# Working through a nanobody against a bacterial response-regulator receiver domain

The target is a bacterial response regulator with a CheY-like receiver domain, an AAA-type ATPase domain and a DNA-binding domain; the stretch used here may be only one of these. Receiver domains are the switch modules of bacterial two-component signaling, turned on by phosphorylation of an aspartate.

Target sequence: MTNDGESSSRIKLLLVDDEEAYVRILAKRLTRRNFEVTTAFSGVAGIQAARKEDFDVAVLDLKMEDVDGIEVLKVFKRMAPDMEVIMLTGHGSEQAAREGIQFGAFDYLTKPCELEDLIMKINEASGKHRQSSE

The binder is a nanobody, a single antibody domain that reaches its target mainly through three loops, CDR1, CDR2 and CDR3.

Starting nanobody: QVQLVETGGGLVQAGGSLRLSCAASGNIDSINVMGWFRQAPGKQRELVAAIFSIGIALYADSVKGRFTISRDNTKGSVYLQMNSLKPEDTAVYYCAAMEADSPYLTFGYWGRGTQVTVSS

In silico complex, binder last:
Amino acid sequence: MTNDGESSSRIKLLLVDDEEAYVRILAKRLTRRNFEVTTAFSGVAGIQAARKEDFDVAVLDLKMEDVDGIEVLKVFKRMAPDMEVIMLTGHGSEQAAREGIQFGAFDYLTKPCELEDLIMKINEASGKHRQSSE
Amino acid sequence: QVQLVETGGGLVQAGGSLRLSCAASGNIDSINVMGWFRQAPGKQRELVAAIFSIGIALYADSVKGRFTISRDNTKGSVYLQMNSLKPEDTAVYYCAAMEADSPYLTFGYWGRGTQVTVSS
Repeated sequence: MTNDGESSSRIKLLLVDDEEAYVRILAKRLTRRNFEVTTAFSGVAGIQAARKEDFDVAVLDLKMEDVDGIEVLKVFKRMAPDMEVIMLTGHGSEQAAREGIQFGAFDYLTKPCELEDLIMKINEASGKHRQSSE
Repeated sequence: QVQLVETGGGLVQAGGSLRLSCAASGNIDSINVMGWFRQAPGKQRELVAAIFSIGIALYADSVKGRFTISRDNTKGSVYLQMNSLKPEDTAVYYCAAMEADSPYLTFGYWGRGTQVTVSS
């Protein structure tokens, strides 16, 4: 019984979303909540970030201009299968969200979402991630 | 320190095919991602396809199933095979590259572009 997650390490997050203003604000709020946050403003950038370092959780917007977020999810699960992915979806995107769960996403939230709801999902996903990597 | 030169553009009938080539020169060992973007008149530049040095490829929804990106890591070349072309594919196509340690995770090198025109 160790307290590694409580004593020494912050949850490492990757935020992937092409709405830069939104992402920058969200990253600041999450950093204030003691998360270690990396931002990527496109699907290609998100994959490059995940190649360069390990993350506990990715928060992935499904509607991006460069590529479909479901395709990004599939790549994440292939290259970093232990990284948990929380999808952010727009209204009317229930089919994409169900598809993402089938491809191994941890869960989804509908935009706009409350910060506390997102934090709750991140903490749940991080708990699963750290169990898996042991 | 990297230069990108596109070739293979031209005029083609709808339903036809073209193959674009991009030759990279200079310090190409530092390049981790290569891709194709396109820009039609009055439109924003958009990603068409990207390929990582490890062979992972991504495609815009509008070209999935029709376009294939490939890469020759030894030559520093990237290719775009475009099949089942539509008039909507008419654009200037740009080759782009991203360095492995790009601090902003953005494409930092761009070619001058090659015109693709698809007639009906």

Residues are numbered sequentially along each chain as shown, not by an antibody scheme.

The site on the target combines two helical stretches and a loop. The first helix offers V44, A45, I47, Q48, A49, R51 and K52, a mix of small greasy residues, a polar glutamine and two positive charges. The second offers E71, V75, R78 and M79, and the loop offers D66, V67 and D68.

In the starting model, the binder's CDR2 residues F52, I54, I56 and L58 covered much of the greasy surface. L105 and F107 in CDR3 added to it, N32 in CDR1 hydrogen-bonded to target Q48 and R51, and framework K64 formed a salt bridge with target E71.

Both the structures and the direction of every binding change below are computer predictions, and no measurement has confirmed them. The starting nanobody serves as the first current lead.

## 1. F52L + L105I

One would expect the F52L + L105I variant to bind the target much more weakly than the current lead, so the starting nanobody stayed in place. F52 in CDR2 had rested on target I47 and Q48, while L105 in CDR3 had covered A45, Q48 and A49. With both replaced, the model gave no dependable placement of the binder. Leucine lacks phenylalanine's flat aromatic ring, which may have mattered, but the pair can't be separated here.

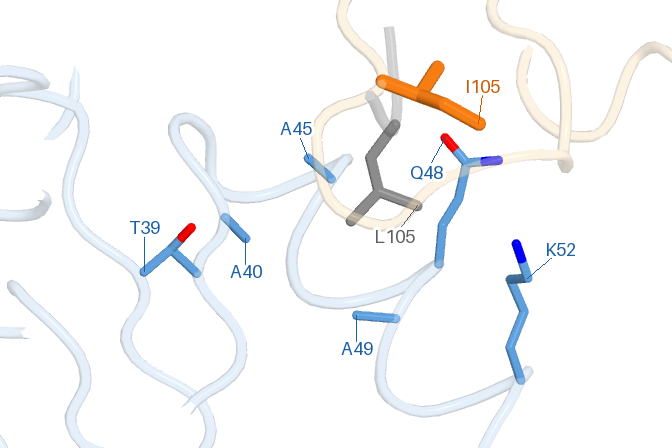
L105I on the binder, with target residues T39, A40, A45, Q48, A49 and K52 in blue, the old side chain in gray and the new one in orange. Each close-up shows one of several predicted models, with close polar atoms joined by dashes; the description keeps to bonds found in a majority of the models.

## 2. L105R

The modeled complex suggested that L105R loosened binding to the target, and the mutation was dropped. R105 still lay against target A45, Q48 and A49, and its side chain gained a hydrogen bond to the backbone of T39. Elsewhere, binder K64 picked up a salt bridge with D68, and the backbone of E99 bonded to Q48. More contacts, then, did not mean better predicted binding. A likely cost was placing a positive charge on a patch that already includes target K52.

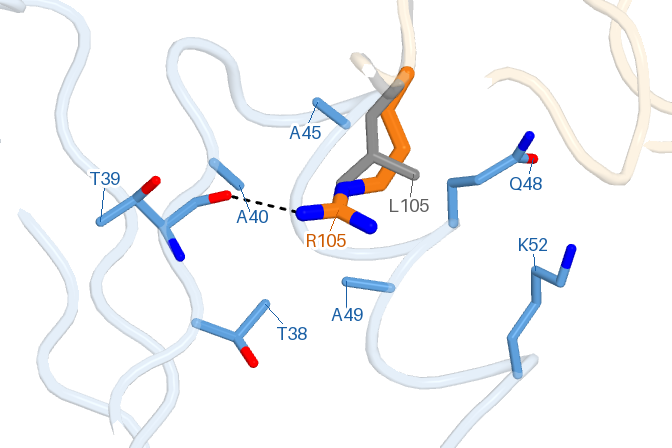
L105R on the binder, with target residues T38, T39, A40, A45, Q48, A49 and K52.

## 3. A50G

With A50G, predicted binding weakened sharply, so the lead was unchanged. A50 sits in CDR2 and made only marginal contact with target V44. Glycine removes just one methyl group, yet the modeled binder no longer settled reliably on the site. Lost contact can hardly account for that. Glycine's extra backbone flexibility is a plausible reason.

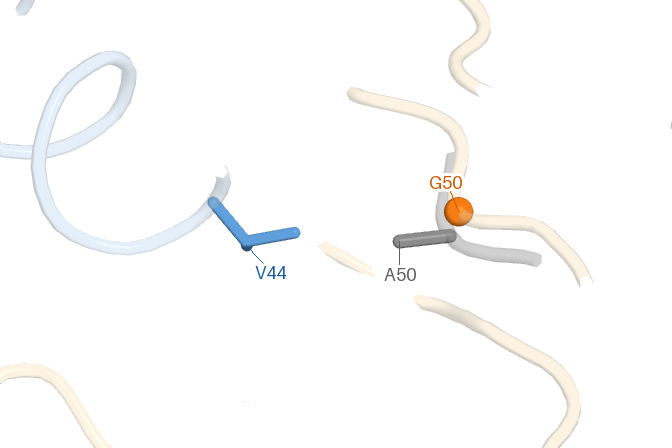
A50G on the binder, with target residue V44.

## 4. L58R

Bottom line on L58R: much poorer predicted binding, and no change of lead. L58, at the end of CDR2, had nestled against target V44, I47 and V67. No trustworthy placement came out for the arginine version. The probable problem is a charged side chain where three greasy neighbors had welcomed a greasy one. The acidic residues nearby, D68 and E71, evidently did not make up for it in the prediction.

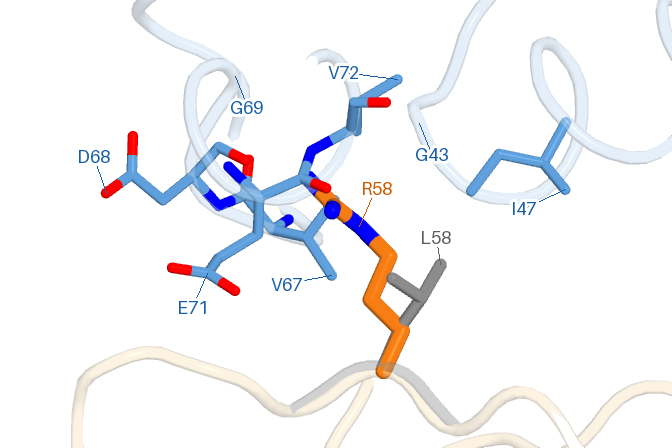
L58R on the binder, laid onto the earlier design's pose, with target residues G43, I47, V67, D68, G69, E71 and V72.

## 5. L105V

The L105V variant was predicted to bind the target far less avidly than the current lead, which therefore remained the starting nanobody. L105 had covered target A45, Q48 and A49; with valine, the model could not place the binder with any certainty. Valine is still greasy, so polarity can't be the issue. It is shorter than leucine and branches closer to the backbone, and that change of shape may have been enough.

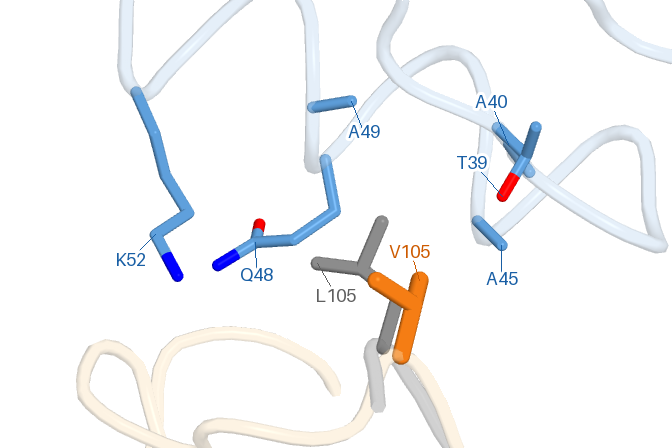
L105V on the binder, laid onto the earlier design's pose, with target residues T39, A40, A45, Q48, A49 and K52.

## 6. F52R + F107Y

One would expect the F52R + F107Y variant to bind the target much more weakly than the current lead, and it was set aside. F52 had rested on target I47 and Q48, and F107 in CDR3 on V44. Neither replacement could be placed dependably. R52 would bring a positive charge close to target R51, which is a reasonable suspect, though the blame can't be divided between the two mutations.

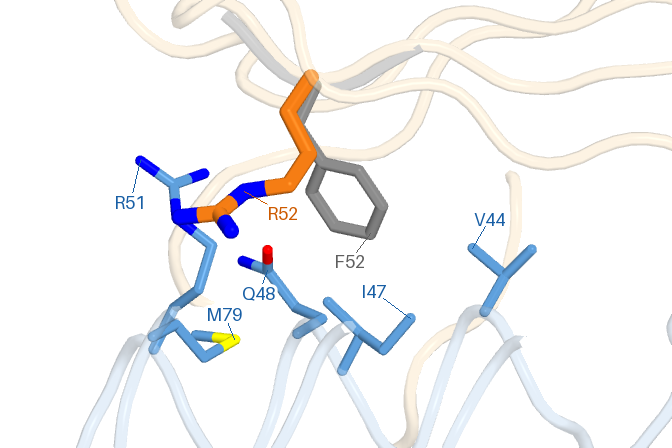
F52R on the binder, laid onto the earlier design's pose, with target residues V44, I47, Q48, R51 and M79.

## 7. L58V

The modeled complex suggested that L58V tightened binding to the target, and this variant became the current lead. L58 had touched target V44, I47 and V67, whereas V58 kept only the V67 contact. On contacts alone that looks like a loss, so they don't explain the gain. What can be said is that the position stayed greasy while getting smaller.

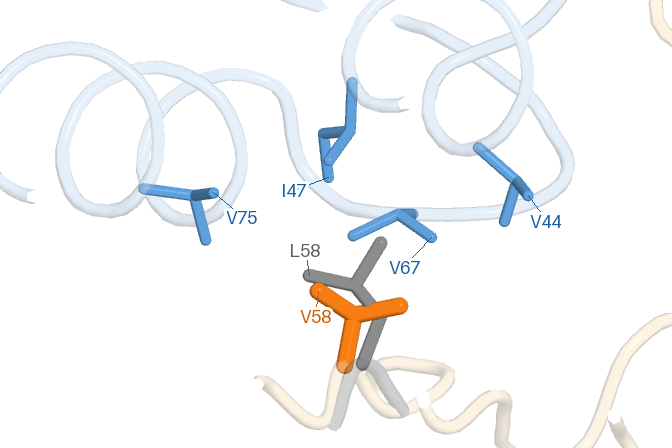
L58V on the binder, with target residues V44, I47, V67 and V75.

## 8. A50G + A100M

With A50G + A100M, made on the V58 lead, predicted binding weakened greatly, and neither mutation was kept. A50 had grazed target V44, and the side chain of A100 in CDR3 had only brushed Q48 and K52. The model lost any reliable placement. A50G had already looked this damaging by itself, so the result says little about whether methionine at 100 was harmful too.

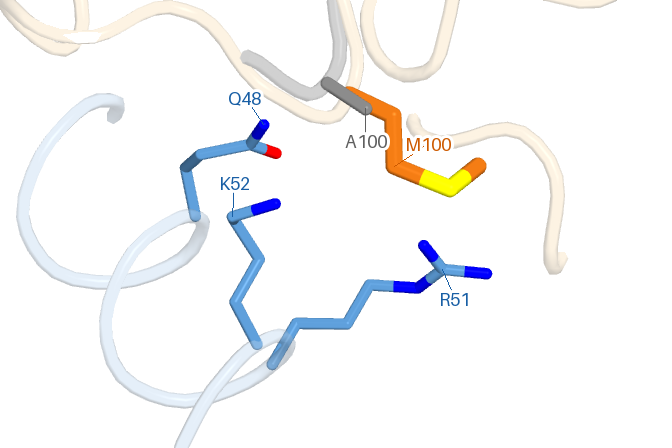
A100M on the binder, with target residues Q48, R51 and K52.

## 9. F107L

Bottom line on F107L: much poorer predicted binding, with the V58 nanobody still leading. F107 had sat against target V44, and the leucine version gave no settled pose. Leucine is greasy too, so greasiness alone apparently wasn't sufficient. The loss of the aromatic ring is the likeliest reason.

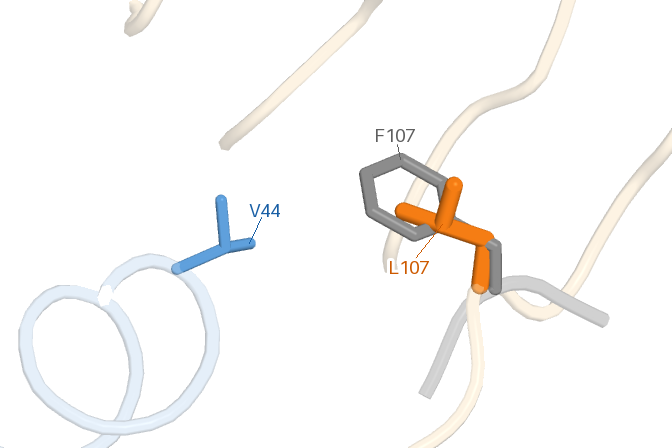
F107L on the binder, with target residue V44.

## 10. S53V

The S53V variant was predicted to bind the target about as well as the current lead, so there was no reason to replace it. S53 in CDR2 had hydrogen-bonded to target R51. V53 can't form a side-chain hydrogen bond and made only slight contact with that arginine. The bond was probably worth little overall, or its loss was offset by something the contacts don't show.

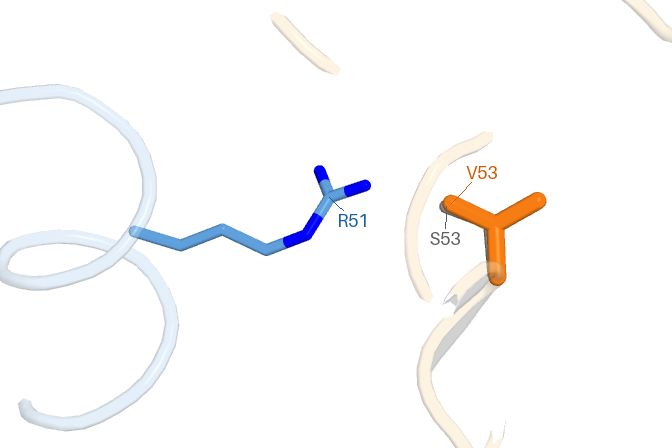
S53V on the binder, with target residue R51.

## 11. D101G

One would expect the D101G variant to bind the target more weakly than the current lead, and D101 was retained. This CDR3 residue sat at the edge of contact with target K52, and so did the glycine that replaced it. The contact hardly changed, but the charge did: an aspartate near a lysine is favorable at a distance, and glycine gives that up.

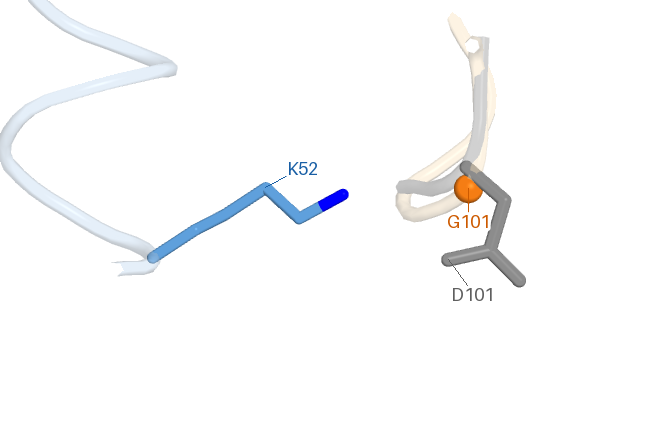
D101G on the binder, with target residue K52.

## 12. Y104T

The modeled complex suggested that Y104T tightened binding to the target, and T104 joined V58 in the current lead. Neither the tyrosine nor the threonine held a lasting contact with the target, so the interface offers no explanation. Any benefit would have to be indirect, perhaps through CDR3 itself, but nothing here demonstrates that.

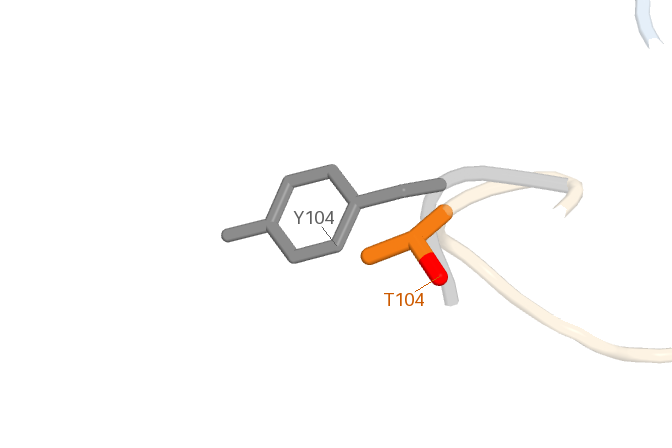
Y104T on the binder, with no target residue close enough to be drawn.

## 13. A50Y

With A50Y, predicted binding weakened severely, and the lead kept its alanine. A50 had only skimmed target V44. Tyrosine is far bulkier, and the model found no convincing placement for the binder carrying it. Crowding is the natural inference at a spot where a methyl group already reached the target.

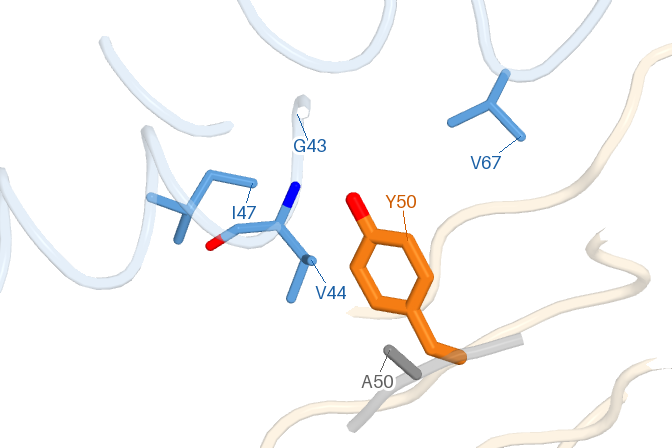
A50Y on the binder, with target residues G43, V44, I47 and V67.

## 14. N32Q + F52L

Bottom line on N32Q + F52L: poorer predicted binding, so neither was carried forward. In this lead, N32 lay only lightly against target Q48 and R51, while F52 covered V44, I47, Q48 and R51. Q32 gained a contact with Q48, but L52 kept only I47 and R51. The backbone bond from S102 to K52 also disappeared. Binder V33, I54 and I56 gained contacts with Q48, M79 and R78, without rescuing the prediction. The smaller, non-aromatic L52 may be part of the cause, though the pair was not separated.

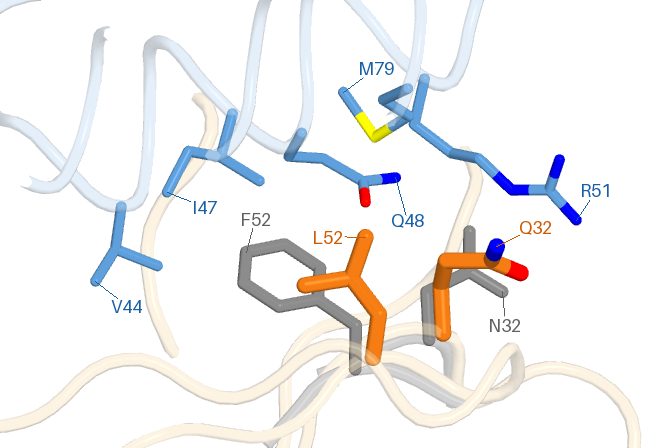
N32Q and F52L on the binder, with target residues V44, I47, Q48, R51 and M79.

## 15. N32D + L105N

The N32D + L105N variant was predicted to bind the target more avidly than the current lead, and both mutations were adopted alongside V58 and T104. D32 formed a salt bridge with target R51 and a hydrogen bond to Q48, where N32 had made only light contact. N105 gave up A49 but kept A45 and Q48 and gained a hydrogen bond to K52. The backbone of A100 switched its bond from Q48 to K52. Pairing a negative charge with R51 is a sensible explanation, but the two mutations' shares remain unknown.

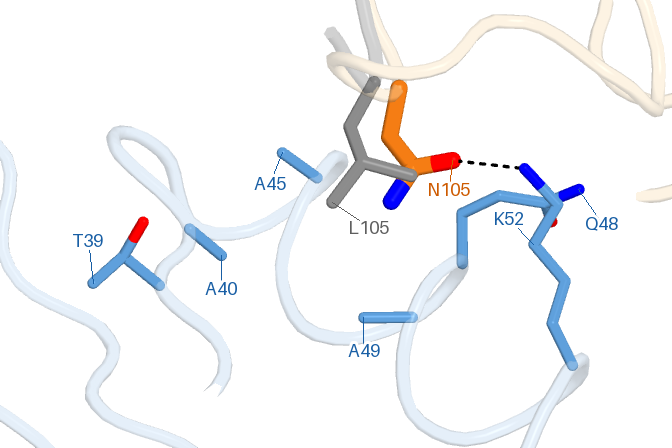
L105N on the binder, with target residues T39, A40, A45, Q48, A49 and K52.

## 16. V33I

One would expect the V33I variant to bind the target much more weakly than the current lead, and V33 stayed. This CDR1 residue had lightly touched target V44 and Q48. I33 pressed more fully on Q48, but neighboring F52 lost its contact with V44. The extra bulk probably disturbed a crowded spot.

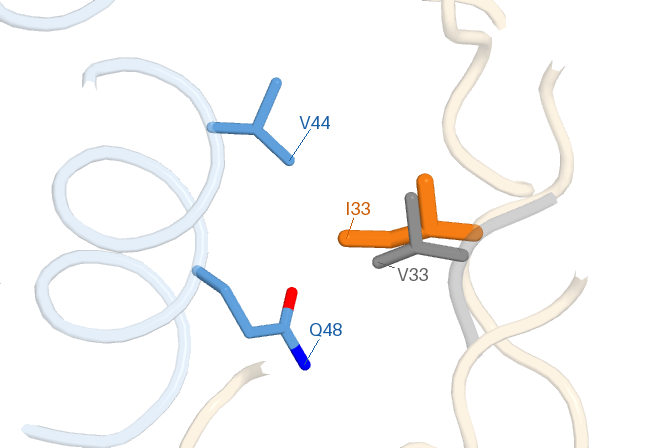
V33I on the binder, with target residues V44 and Q48.

## 17. I54V + F107V

The modeled complex suggested that I54V + F107V greatly loosened binding to the target, so the lead stood. V54 still rested on target R51, as I54 had, but V107 lost the contact with V44. D32 also lost its hydrogen bond to Q48, while the backbone of E99 gained one to the same residue. Losing the aromatic ring at 107 is the likelier culprit, although the pair leaves room for doubt.

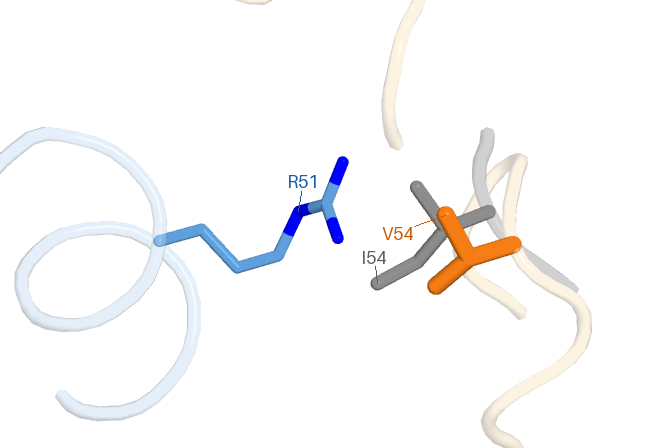
I54V on the binder, with target residue R51.

## 18. D32E + N105Y

With D32E + N105Y, predicted binding held steady, and the lead was not replaced. E32 kept the salt bridge with target R51 and exchanged its hydrogen bond to Q48 for looser packing. Y105 covered A45, Q48 and A49 but lost the bond to K52. F52 let go of V44, and the S102 backbone bond to K52 was lost. Keeping the negative charge at 32 may have helped balance these losses.

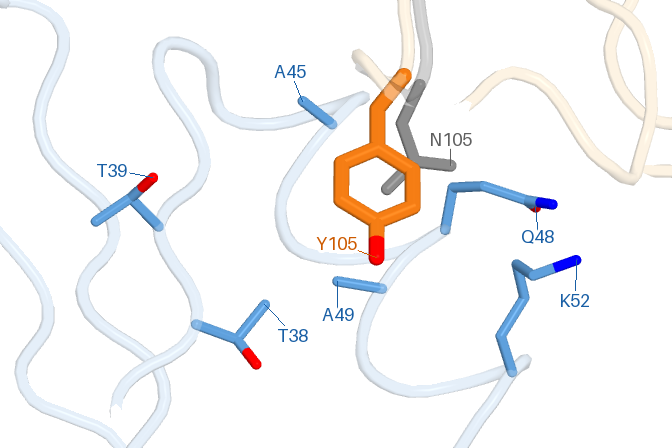
N105Y on the binder, with target residues T38, T39, A45, Q48, A49 and K52.

## The best design and what this target wants

The best design overall was the lead from candidate 15, carrying N32D, L58V, Y104T and L105N. It was predicted to bind far more tightly than the starting nanobody.

Final nanobody: QVQLVETGGGLVQAGGSLRLSCAASGNIDSIDVMGWFRQAPGKQRELVAAIFSIGIAVYADSVKGRFTISRDNTKGSVYLQMNSLKPEDTAVYYCAAMEADSPTNTFGYWGRGTQVTVSS

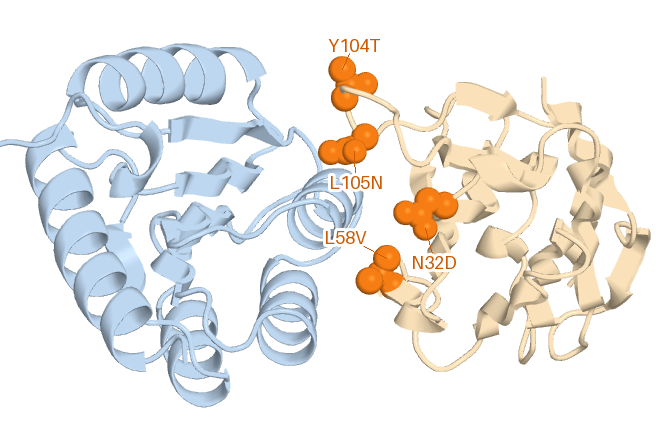
The whole final complex, with the target in pale blue, the binder in pale orange and the side chains that differ from the start as orange spheres.

The predictions favor an aromatic residue at 107, against target V44: leucine alone was far worse, and tyrosine and valine fared badly in pairs. F52 also looks worth keeping, though its replacements were never tested alone.

They favor a small greasy residue at 58, beside V67, and not arginine. Position 50 wants alanine, neither smaller nor much larger, and 33 wants valine.

Near R51 and K52, the predictions favor negative or neutral polar groups. An acid at 32 can pair with R51, and D101 is better kept. Position 105 accepted asparagine, and tyrosine in a pair, but not isoleucine (also tested in a pair), valine or arginine.

S53 appears tolerant, and T104 helps for reasons the contacts don't reveal. K64 faces E71 with a suitable charge, while binder D61 sits near target D68 with a like charge; neither was varied, so both remain open questions.